# Nanobody variants against a DUF2493 domain-containing protein

The target was a DUF2493 domain-containing protein.

Target sequence: MKLIVAGGRDFVNTQVMITVLMDLVEKGKIDPNPELVCGMARGADMLAYSLWANNKMPIHNFPANWDKYGKSAGYRRNQEMGEFADAAVCFWDGKSKGTKHMIDIMNRLNKPVYVVRY

Starting nanobody, numbered sequentially along the chain: QLQLVESGGGLVQAGGSLRLSCTASGFTYAMGWFRQGPGKEREFVASIIVRSGRTYYADSVKGRFTISRDNAKNTLYLQMNSLKSEDTAVYYCAALHPDEEQPNIILVYWGKGTRVTVSS

Modelled complex:
């Protein structure tokens, strides 16, 4: 399973992330050993990156080309991620437009998205 | 919405024991303890997945602390033994709670905290 783990740039709580992921695995909502689909942004993206890297689990990186596309780079990257992944877990403060965009993409693609409101 | 009420904090001598409690006002998927010591960031202590009972511990507390839950009372416990001055912190209960309307939304709740002071 290819799983997006994304969210706010201010999300820094690794153990909330771990607990959410383990709960979703135990509920049968995500696979026990998913492959990370990573947008490489600060916060939730890089927390997930570190978690997968430390456990030597597969990572697929989707960096945005800010130098070339400016503000639209993140939206383009999110669309590519949504098309590649099977599901998403998004850590959302209820305000971040980038995180909302990722959630909206998954809903439009009719793919599972689990939203953790923090 | 969900309320988390911690209790059991206090002053204890090094080497002593203390038991923290946290009662949730409703259903939770998972519960845990975090702490924030003087001049430190909030850090993970222990967690439990409600359905399976599976537990996780920070390395700094393994062998000394035991997390458990009374499902009938919706009450989380942290038994803290062999306490050290480094364990001095405000201890926060946290829980994962389902959204009433959208099952794919998971809400994170925090208690107000209970203070533990370990004197030498």
């Amino acid at each position: 399973m290819k799983l997006i783990v994304a969210g706010g740039r201010d999300f820094v709580n690794t153990q909330v992330m771990i607990t959410v992921l383990m709960d979703l695995v135990e509920k049968g909502k995500i696979d026990p050993n998913p492959e990370l689909v990573c947008g490489m942004a600060r916060g939730a993206d890089m927390l997930a990156y570190s978690l997968w890297a430390n456990n030597k689990m597969p990572i697929h990186n989707f960096p945005a080309n800010w130098d070339k596309y400016g503000k639209s780079a993140g939206y383009r990257r999110n669309q590519e991620m949504g098309e590649f992944a099977d599901a998403a877990v998004c850590f959302w403060d209820g305000k971040s437009k980038g995180t909302k965009h990722m959630i909206d993409i998954m809903n439009r693609l009719n793919k599972p998205v689990y939203v953790v409101r923090y | 919405q969900l309320q988390l009420v911690e209790s059991g904090g206090g002053l204890v001598q090094a080497g002593g024991s203390l038991r923290l409690s946290c009662t949730a006002s409703g259903f939770t998927y998972a519960m845990g303890w975090f702490r924030q010591g003087p001049g430190k960031e909030r850090e993970f202590v222990a967690s439990i997945i409600v359905r399976s009972g599976r537990t996780y511990y920070a390395d700094s507390v393994k062998g000394r602390f035991t997390i458990s839950r009374d499902n009938a009372k919706n009450t989380l416990y942290l038994q803290m033994n062999s306490l050290k001055s480094e364990d001095t912190a405000v201890y926060y209960c946290a829980a994962l709670h389902p959204d009433e309307e959208q099952p794919n939304i998971i809400l994170v709740y925090w208690g107000k905290g209970t203070r533990v002071t370990v004197s030498s």

All structures and outcomes described here were predicted computationally, and none was verified by experiment.

## CDR3 at the target strand

Step 1 made the mutation N104→D in the binder's CDR3. The asparagine had rested against target Y114 while its backbone hydrogen-bonded to that of target V115. Predicted binding was reduced, and the starting design was kept. The aspartate only grazed Y114 and V115, and the backbone bond was gone. As the two side chains are nearly the same shape, the likely cause was the added charge, which is costly to withdraw from water.

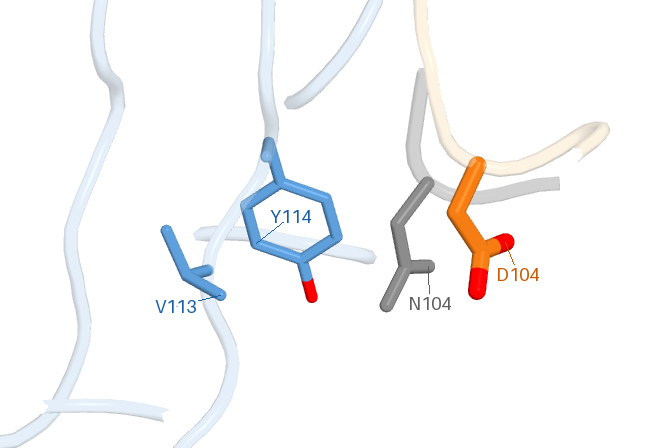
N104→D is shown near target V113 and Y114, with the old side chain in gray, the new one in orange and the target's residues in blue. Throughout, dashed lines are the polar contacts of just the one model drawn; some don't hold up in repeat predictions, and the text doesn't count them.

## CDR2 and the helical face

In step 2, I49→L altered a binder residue near the start of CDR2 that had lain against D23 and E26 on a target helix. The mutation was predicted to be advantageous, and this variant became the best design so far. The leucine contacted target M22 and E26. Moving the side-chain branch one carbon outward probably helped it reach the methionine, a good nonpolar partner. L49 was carried forward.

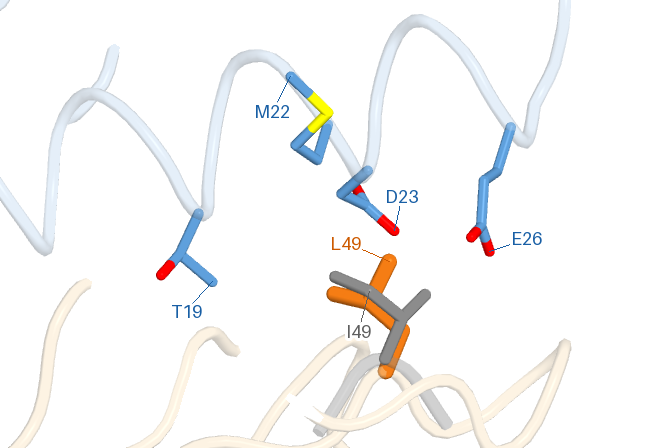
I49→L is shown with target T19, M22, D23 and E26.

Step 3 tested R51→M in CDR2, where the arginine had only brushed target E26 and K27. Predicted binding was essentially unchanged, and R51 stayed. The methionine lay against K27, whose long hydrocarbon stem can accept a nonpolar neighbor. That contact was apparently worth about as much as the arginine it replaced.

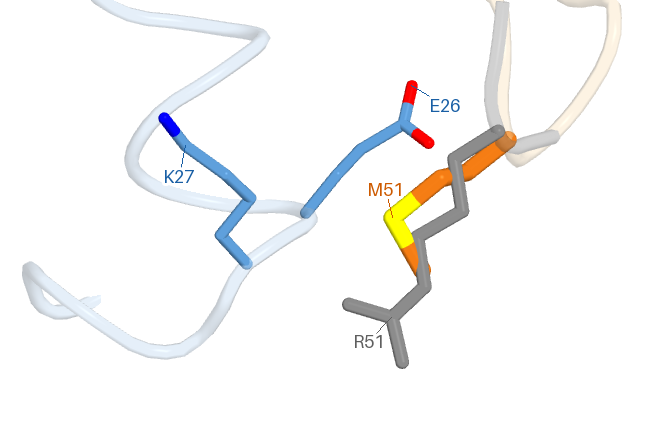
R51→M is shown beside target E26 and K27.

Binder S47, just before CDR2, had made only glancing contact with target T19 when step 4 introduced S47→R. The mutation was predicted to be tolerated, with no clear gain, and was not kept. The arginine both pressed against T19 and hydrogen-bonded to it. The cost of confining a long, charged side chain may have canceled the benefit.

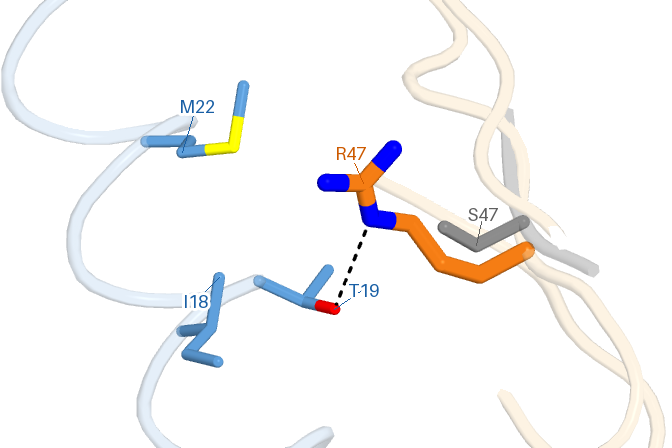
S47→R is shown with target I18, T19 and M22.

## CDR2 and CDR3 across helix and strand

Step 5 made V108→I in CDR3, where the valine had formed a main-chain hydrogen bond with the backbone of target R117. The variant was expected to be a weaker binder than the best design so far and was set aside. The isoleucine leaned on target V116, but the bond to R117 was lost. Elsewhere, binder F34 moved from target Q15 to V16, binder L96 left target T19, binder S47 hydrogen-bonded to that threonine, and binder Y56 met target M22. The extra carbon seemed to shift the whole nanobody, and the new contacts did not make up for those given up.

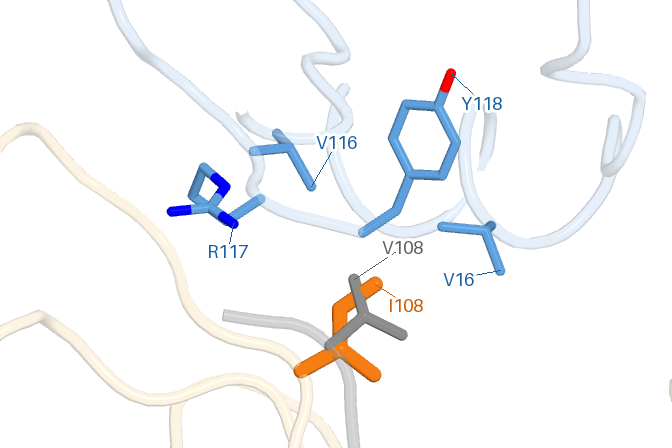
V108→I is shown among target V16, V116, R117 and Y118.

Step 6 combined L49→Y/V108→F. The binder's leucine had touched target M22 and E26, and its valine had paired with the backbone of target R117. This combination was computed to be strongly unfavorable and was dropped. The nanobody could no longer be placed reliably on the target, so no new contacts could be assigned. Either aromatic ring might have been too bulky, but their effects could not be separated.

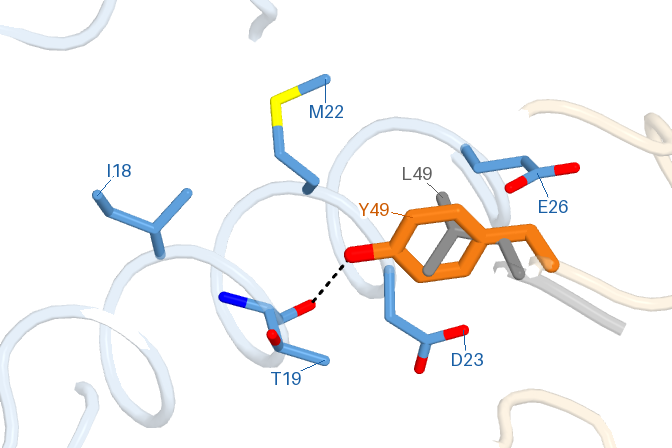
L49→Y is shown with target I18, T19, M22, D23 and E26.

At the start of CDR3, binder L96 had sat against the helical target residues T19 and V20, and step 7 made L96→S. Predicted binding fell sharply, so the leucine was retained. No dependable arrangement of the complex emerged. A small polar serine probably could not cover the nonpolar patch formed by the valine and the threonine's methyl group.

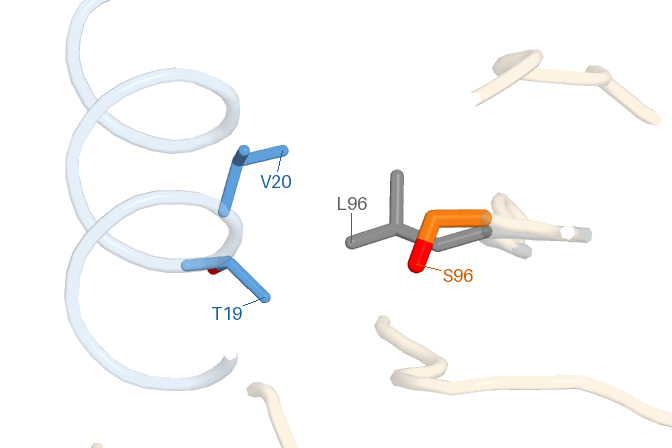
L96→S is shown next to target T19 and V20.

Step 8 introduced S52→H in CDR2, replacing a serine that had hydrogen-bonded to target E26. The mutation was predicted to be severely damaging and was not adopted. The binding orientation became uncertain. Histidine can also donate a hydrogen bond, but its ring presumably could not fit where the short hydroxyl group had met the carboxylate.

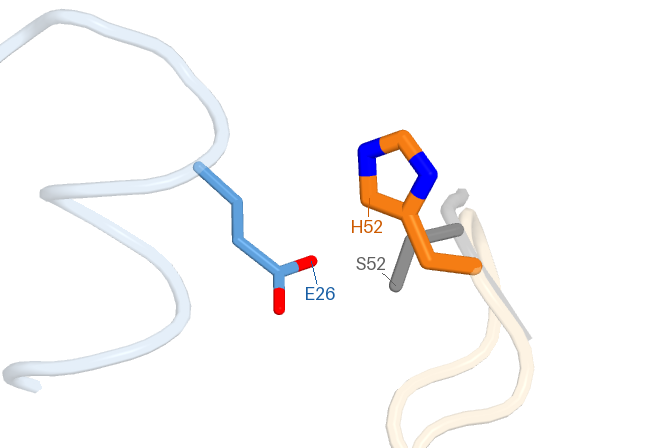
S52→H is shown with target E26.

In step 9, R51→D/I106→H changed both loops. Binder R51 had skimmed target E26 and K27, while binder I106 had lain against target V116 and made backbone hydrogen bonds with V115 and R117. The result was expected to be a much weaker binder, and neither mutation was kept. Its placement was too uncertain to give contacts. The aspartate may have been repelled by E26, or the polar histidine may have suited V116 poorly; this step did not distinguish the two.

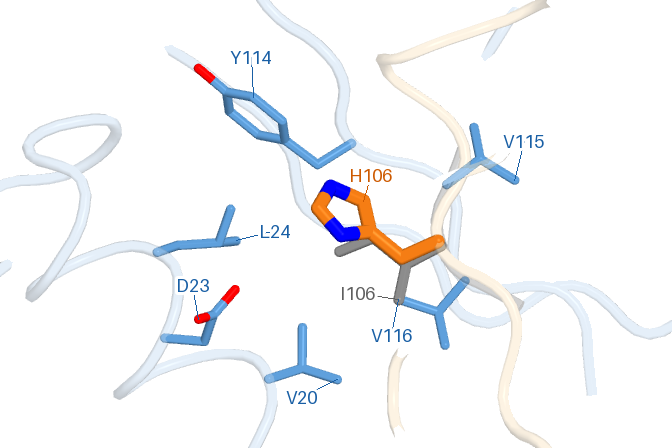
I106→H is shown with target V20, D23, L24 and Y114 to V116.

Step 10 made I106→W alone, at the same binder residue that had paired with the target strand and touched V116. It was computed to be highly unfavorable, and the isoleucine remained. The prediction offered no trustworthy docking. Tryptophan is largely nonpolar, so size or shape was the likelier problem, with the double ring perhaps finding too little room between the target's helix and strand.

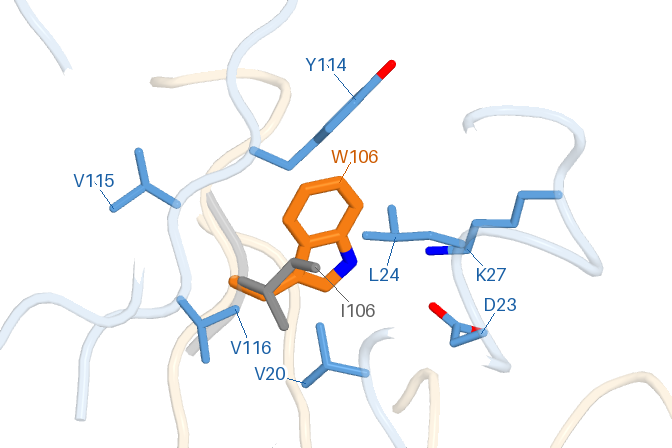
I106→W is shown with target V20, D23, L24, K27 and Y114 to V116.

With R51→Y, step 11 returned to the CDR2 arginine at the fringe of target E26 and K27. Predicted binding was greatly reduced, and the mutation was discarded. The tyrosine found no consistent partner on the target, although binder Y56 gained contact with target M22. These contacts did not explain so large a loss. Since methionine had been tolerated, the position may have suited a flexible chain better than a rigid ring.

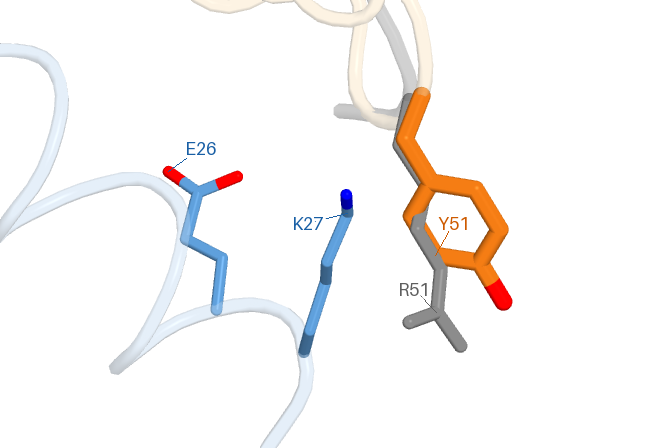
R51→Y is shown near target E26 and K27.

Step 12 tested I106→F, again replacing the CDR3 isoleucine that had rested on target V116 between its backbone bonds to V115 and R117. The mutation was predicted to be very damaging and was not carried forward. No well-defined complex was obtained. Phenylalanine is smaller than tryptophan and has no polar group, which strengthened the inference that this site needed a compact aliphatic shape as well as hydrophobicity.

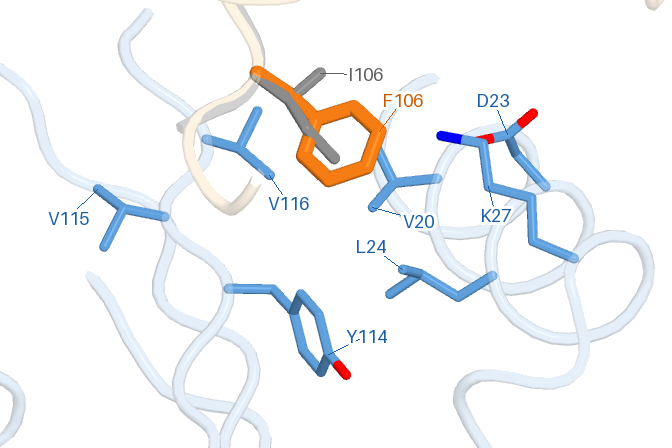
I106→F is shown among target V20, D23, L24, K27 and Y114 to V116.

Step 13 paired S47→P/R54→G around CDR2. In the best design so far, binder S47 had only lightly touched target T19, and binder R54, salt-bridged to target E26 in the starting design, had been just within reach of it. The pair was computed to be strongly unfavorable and was left behind. The proline still grazed T19, the glycine had no lasting contact, and binder Y56 now hydrogen-bonded to target Q15 and lay against I18. Proline removes a backbone hydrogen-bond donor and glycine adds flexibility, so either or both may have disturbed the structure supporting CDR2.

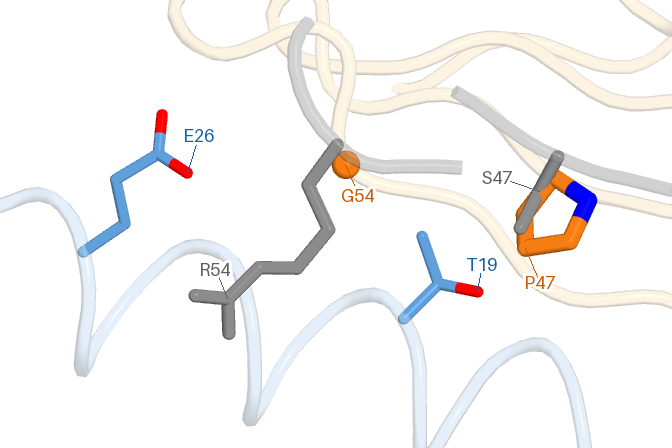
S47→P/R54→G is shown with target T19 and E26.

Step 14 made L96→W/I106→N within CDR3. The leucine had covered target T19 and V20, and the isoleucine had run along target V115 to R117. A far weaker binder was expected from this pair, and the best design so far stood. The nanobody had no reliable position on the target. Crowding at 96 and loss of nonpolar contact at 106 were both plausible, though neither mutation was tested alone.

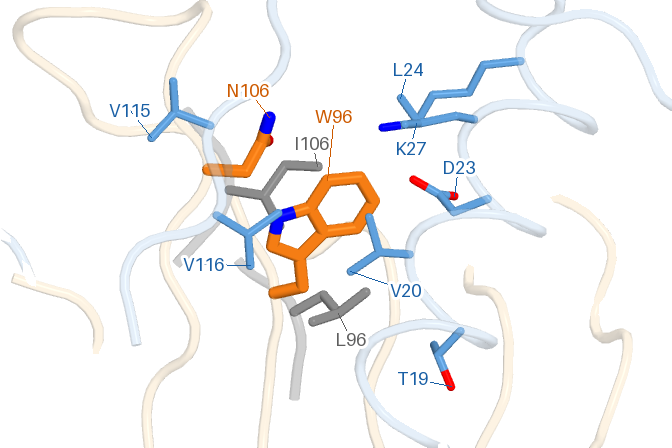
L96→W/I106→N is shown with target T19, V20, D23, L24, K27, V115 and V116.

## CDR1 and the helical face

In step 15, Y29→S replaced a CDR1 tyrosine that had leaned against target D23. Predicted binding was greatly improved, and the variant, carrying both S29 and L49, became the best design so far. The serine hydrogen-bonded to D23, and binder S52 gained a backbone hydrogen bond to target E26. A small hydroxyl-bearing side chain was probably a better partner for the carboxylate than a bulky ring, and removing the ring may have let CDR2 settle against the helix.

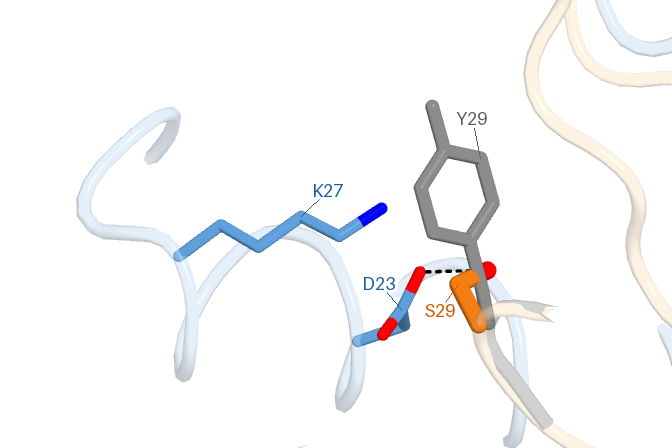
Y29→S is shown beside target D23 and K27.

## CDR3 and the target's C-terminal strand

Step 16 applied V108→I to the design containing S29, in which the binder's valine had still paired with the backbone of target R117. The mutation was computed to be unfavorable, and V108 was kept. The isoleucine made only marginal contact with target R117 and Y118. Binder F34, S47 and L96 shifted as in step 5, while binder S29 gained a hydrogen bond to target K27 and binder S52 lost its backbone bond to target E26. A similar result in two backgrounds suggested that the larger side chain interfered with strand pairing.

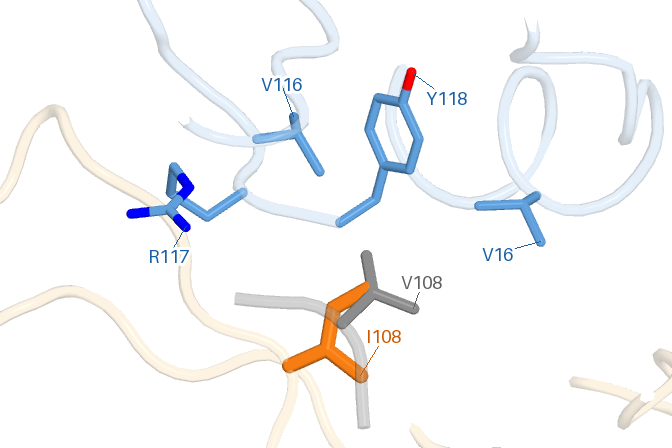
V108→I is shown with target V16, V116, R117 and Y118.

Step 17 introduced Q102→D/L107→T in CDR3. The glutamine had made no persistent contact with the target, and the leucine had rested on target R117. Together the mutations were predicted to be advantageous, and both were kept. D102 likewise had no regular partner, and T107 maintained the contact with R117. Binder N104 lost a hydrogen bond to the backbone of target V113, and binder I106 lost its packing against target V116, so the contacts did not account for the gain. Threonine's preference for strands or a longer-range electrostatic effect of the aspartate might have helped, but neither mutation could be credited alone.

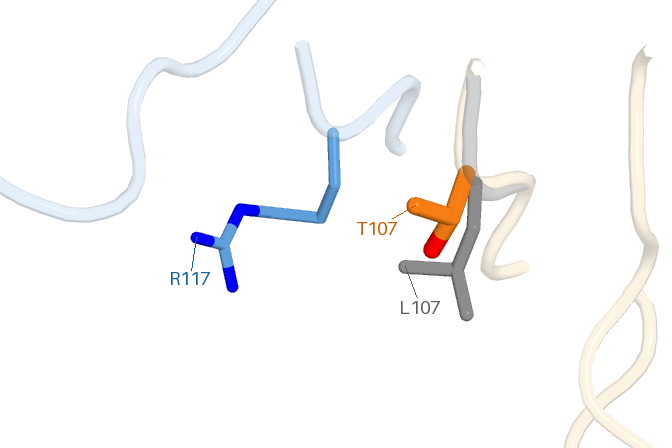
L107→T is shown next to target R117.

## The interface as a whole

The best design overall came from step 17. It carried Y29→S/I49→L/Q102→D/L107→T and was expected to be a much stronger binder than the starting nanobody, with a confidently modelled interface.

Final sequence: QLQLVESGGGLVQAGGSLRLSCTASGFTSAMGWFRQGPGKEREFVASILVRSGRTYYADSVKGRFTISRDNAKNTLYLQMNSLKSEDTAVYYCAALHPDEEDPNIITVYWGKGTRVTVSS

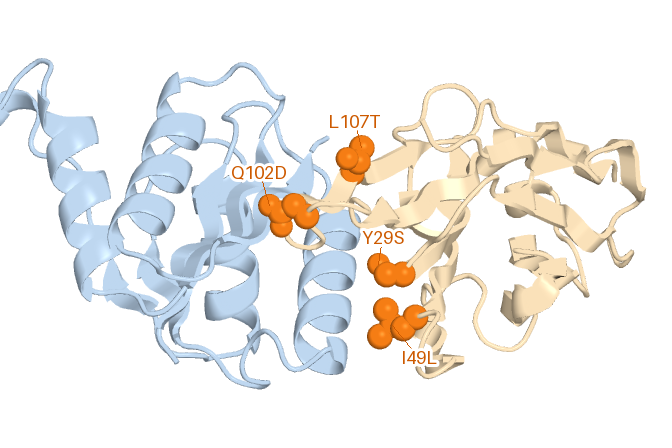
The whole final complex is shown with the target in pale blue, the binder in pale orange and the side chains that differ from the start as orange spheres.

Along the target strand, the predictions favored a CDR3 that paired backbone to backbone, with binder N104, I106 and V108 bonding to target V115 and R117. Side chains mattered even for these main-chain contacts: neutral asparagine was preferred to aspartate at 104, isoleucine to aromatic rings at 106, and valine to isoleucine at 108. Position 107 could contact R117 with either leucine or threonine, the latter favored in combination with D102.

On the helical face, the predictions favored small hydrogen-bond donors opposite the acidic residues, with binder S29 at target D23 and binder S52 at target E26. Leucines suited the nonpolar patches, with binder L49 on target M22 and binder L96 on target T19 and V20. Binder F34 and F44 against target Q15, and binder Y56 against M22, completed the interface but were never varied.

The predictions argued against aromatic rings at binder positions 51, 52 and 106, against shrinking L96 to serine, and against combining proline at 47 with glycine at 54. Extra contacts from R47 or M51 brought no clear computed gain. Overall, they favored compact side chains that matched the helix's chemistry and left the strand pairing intact.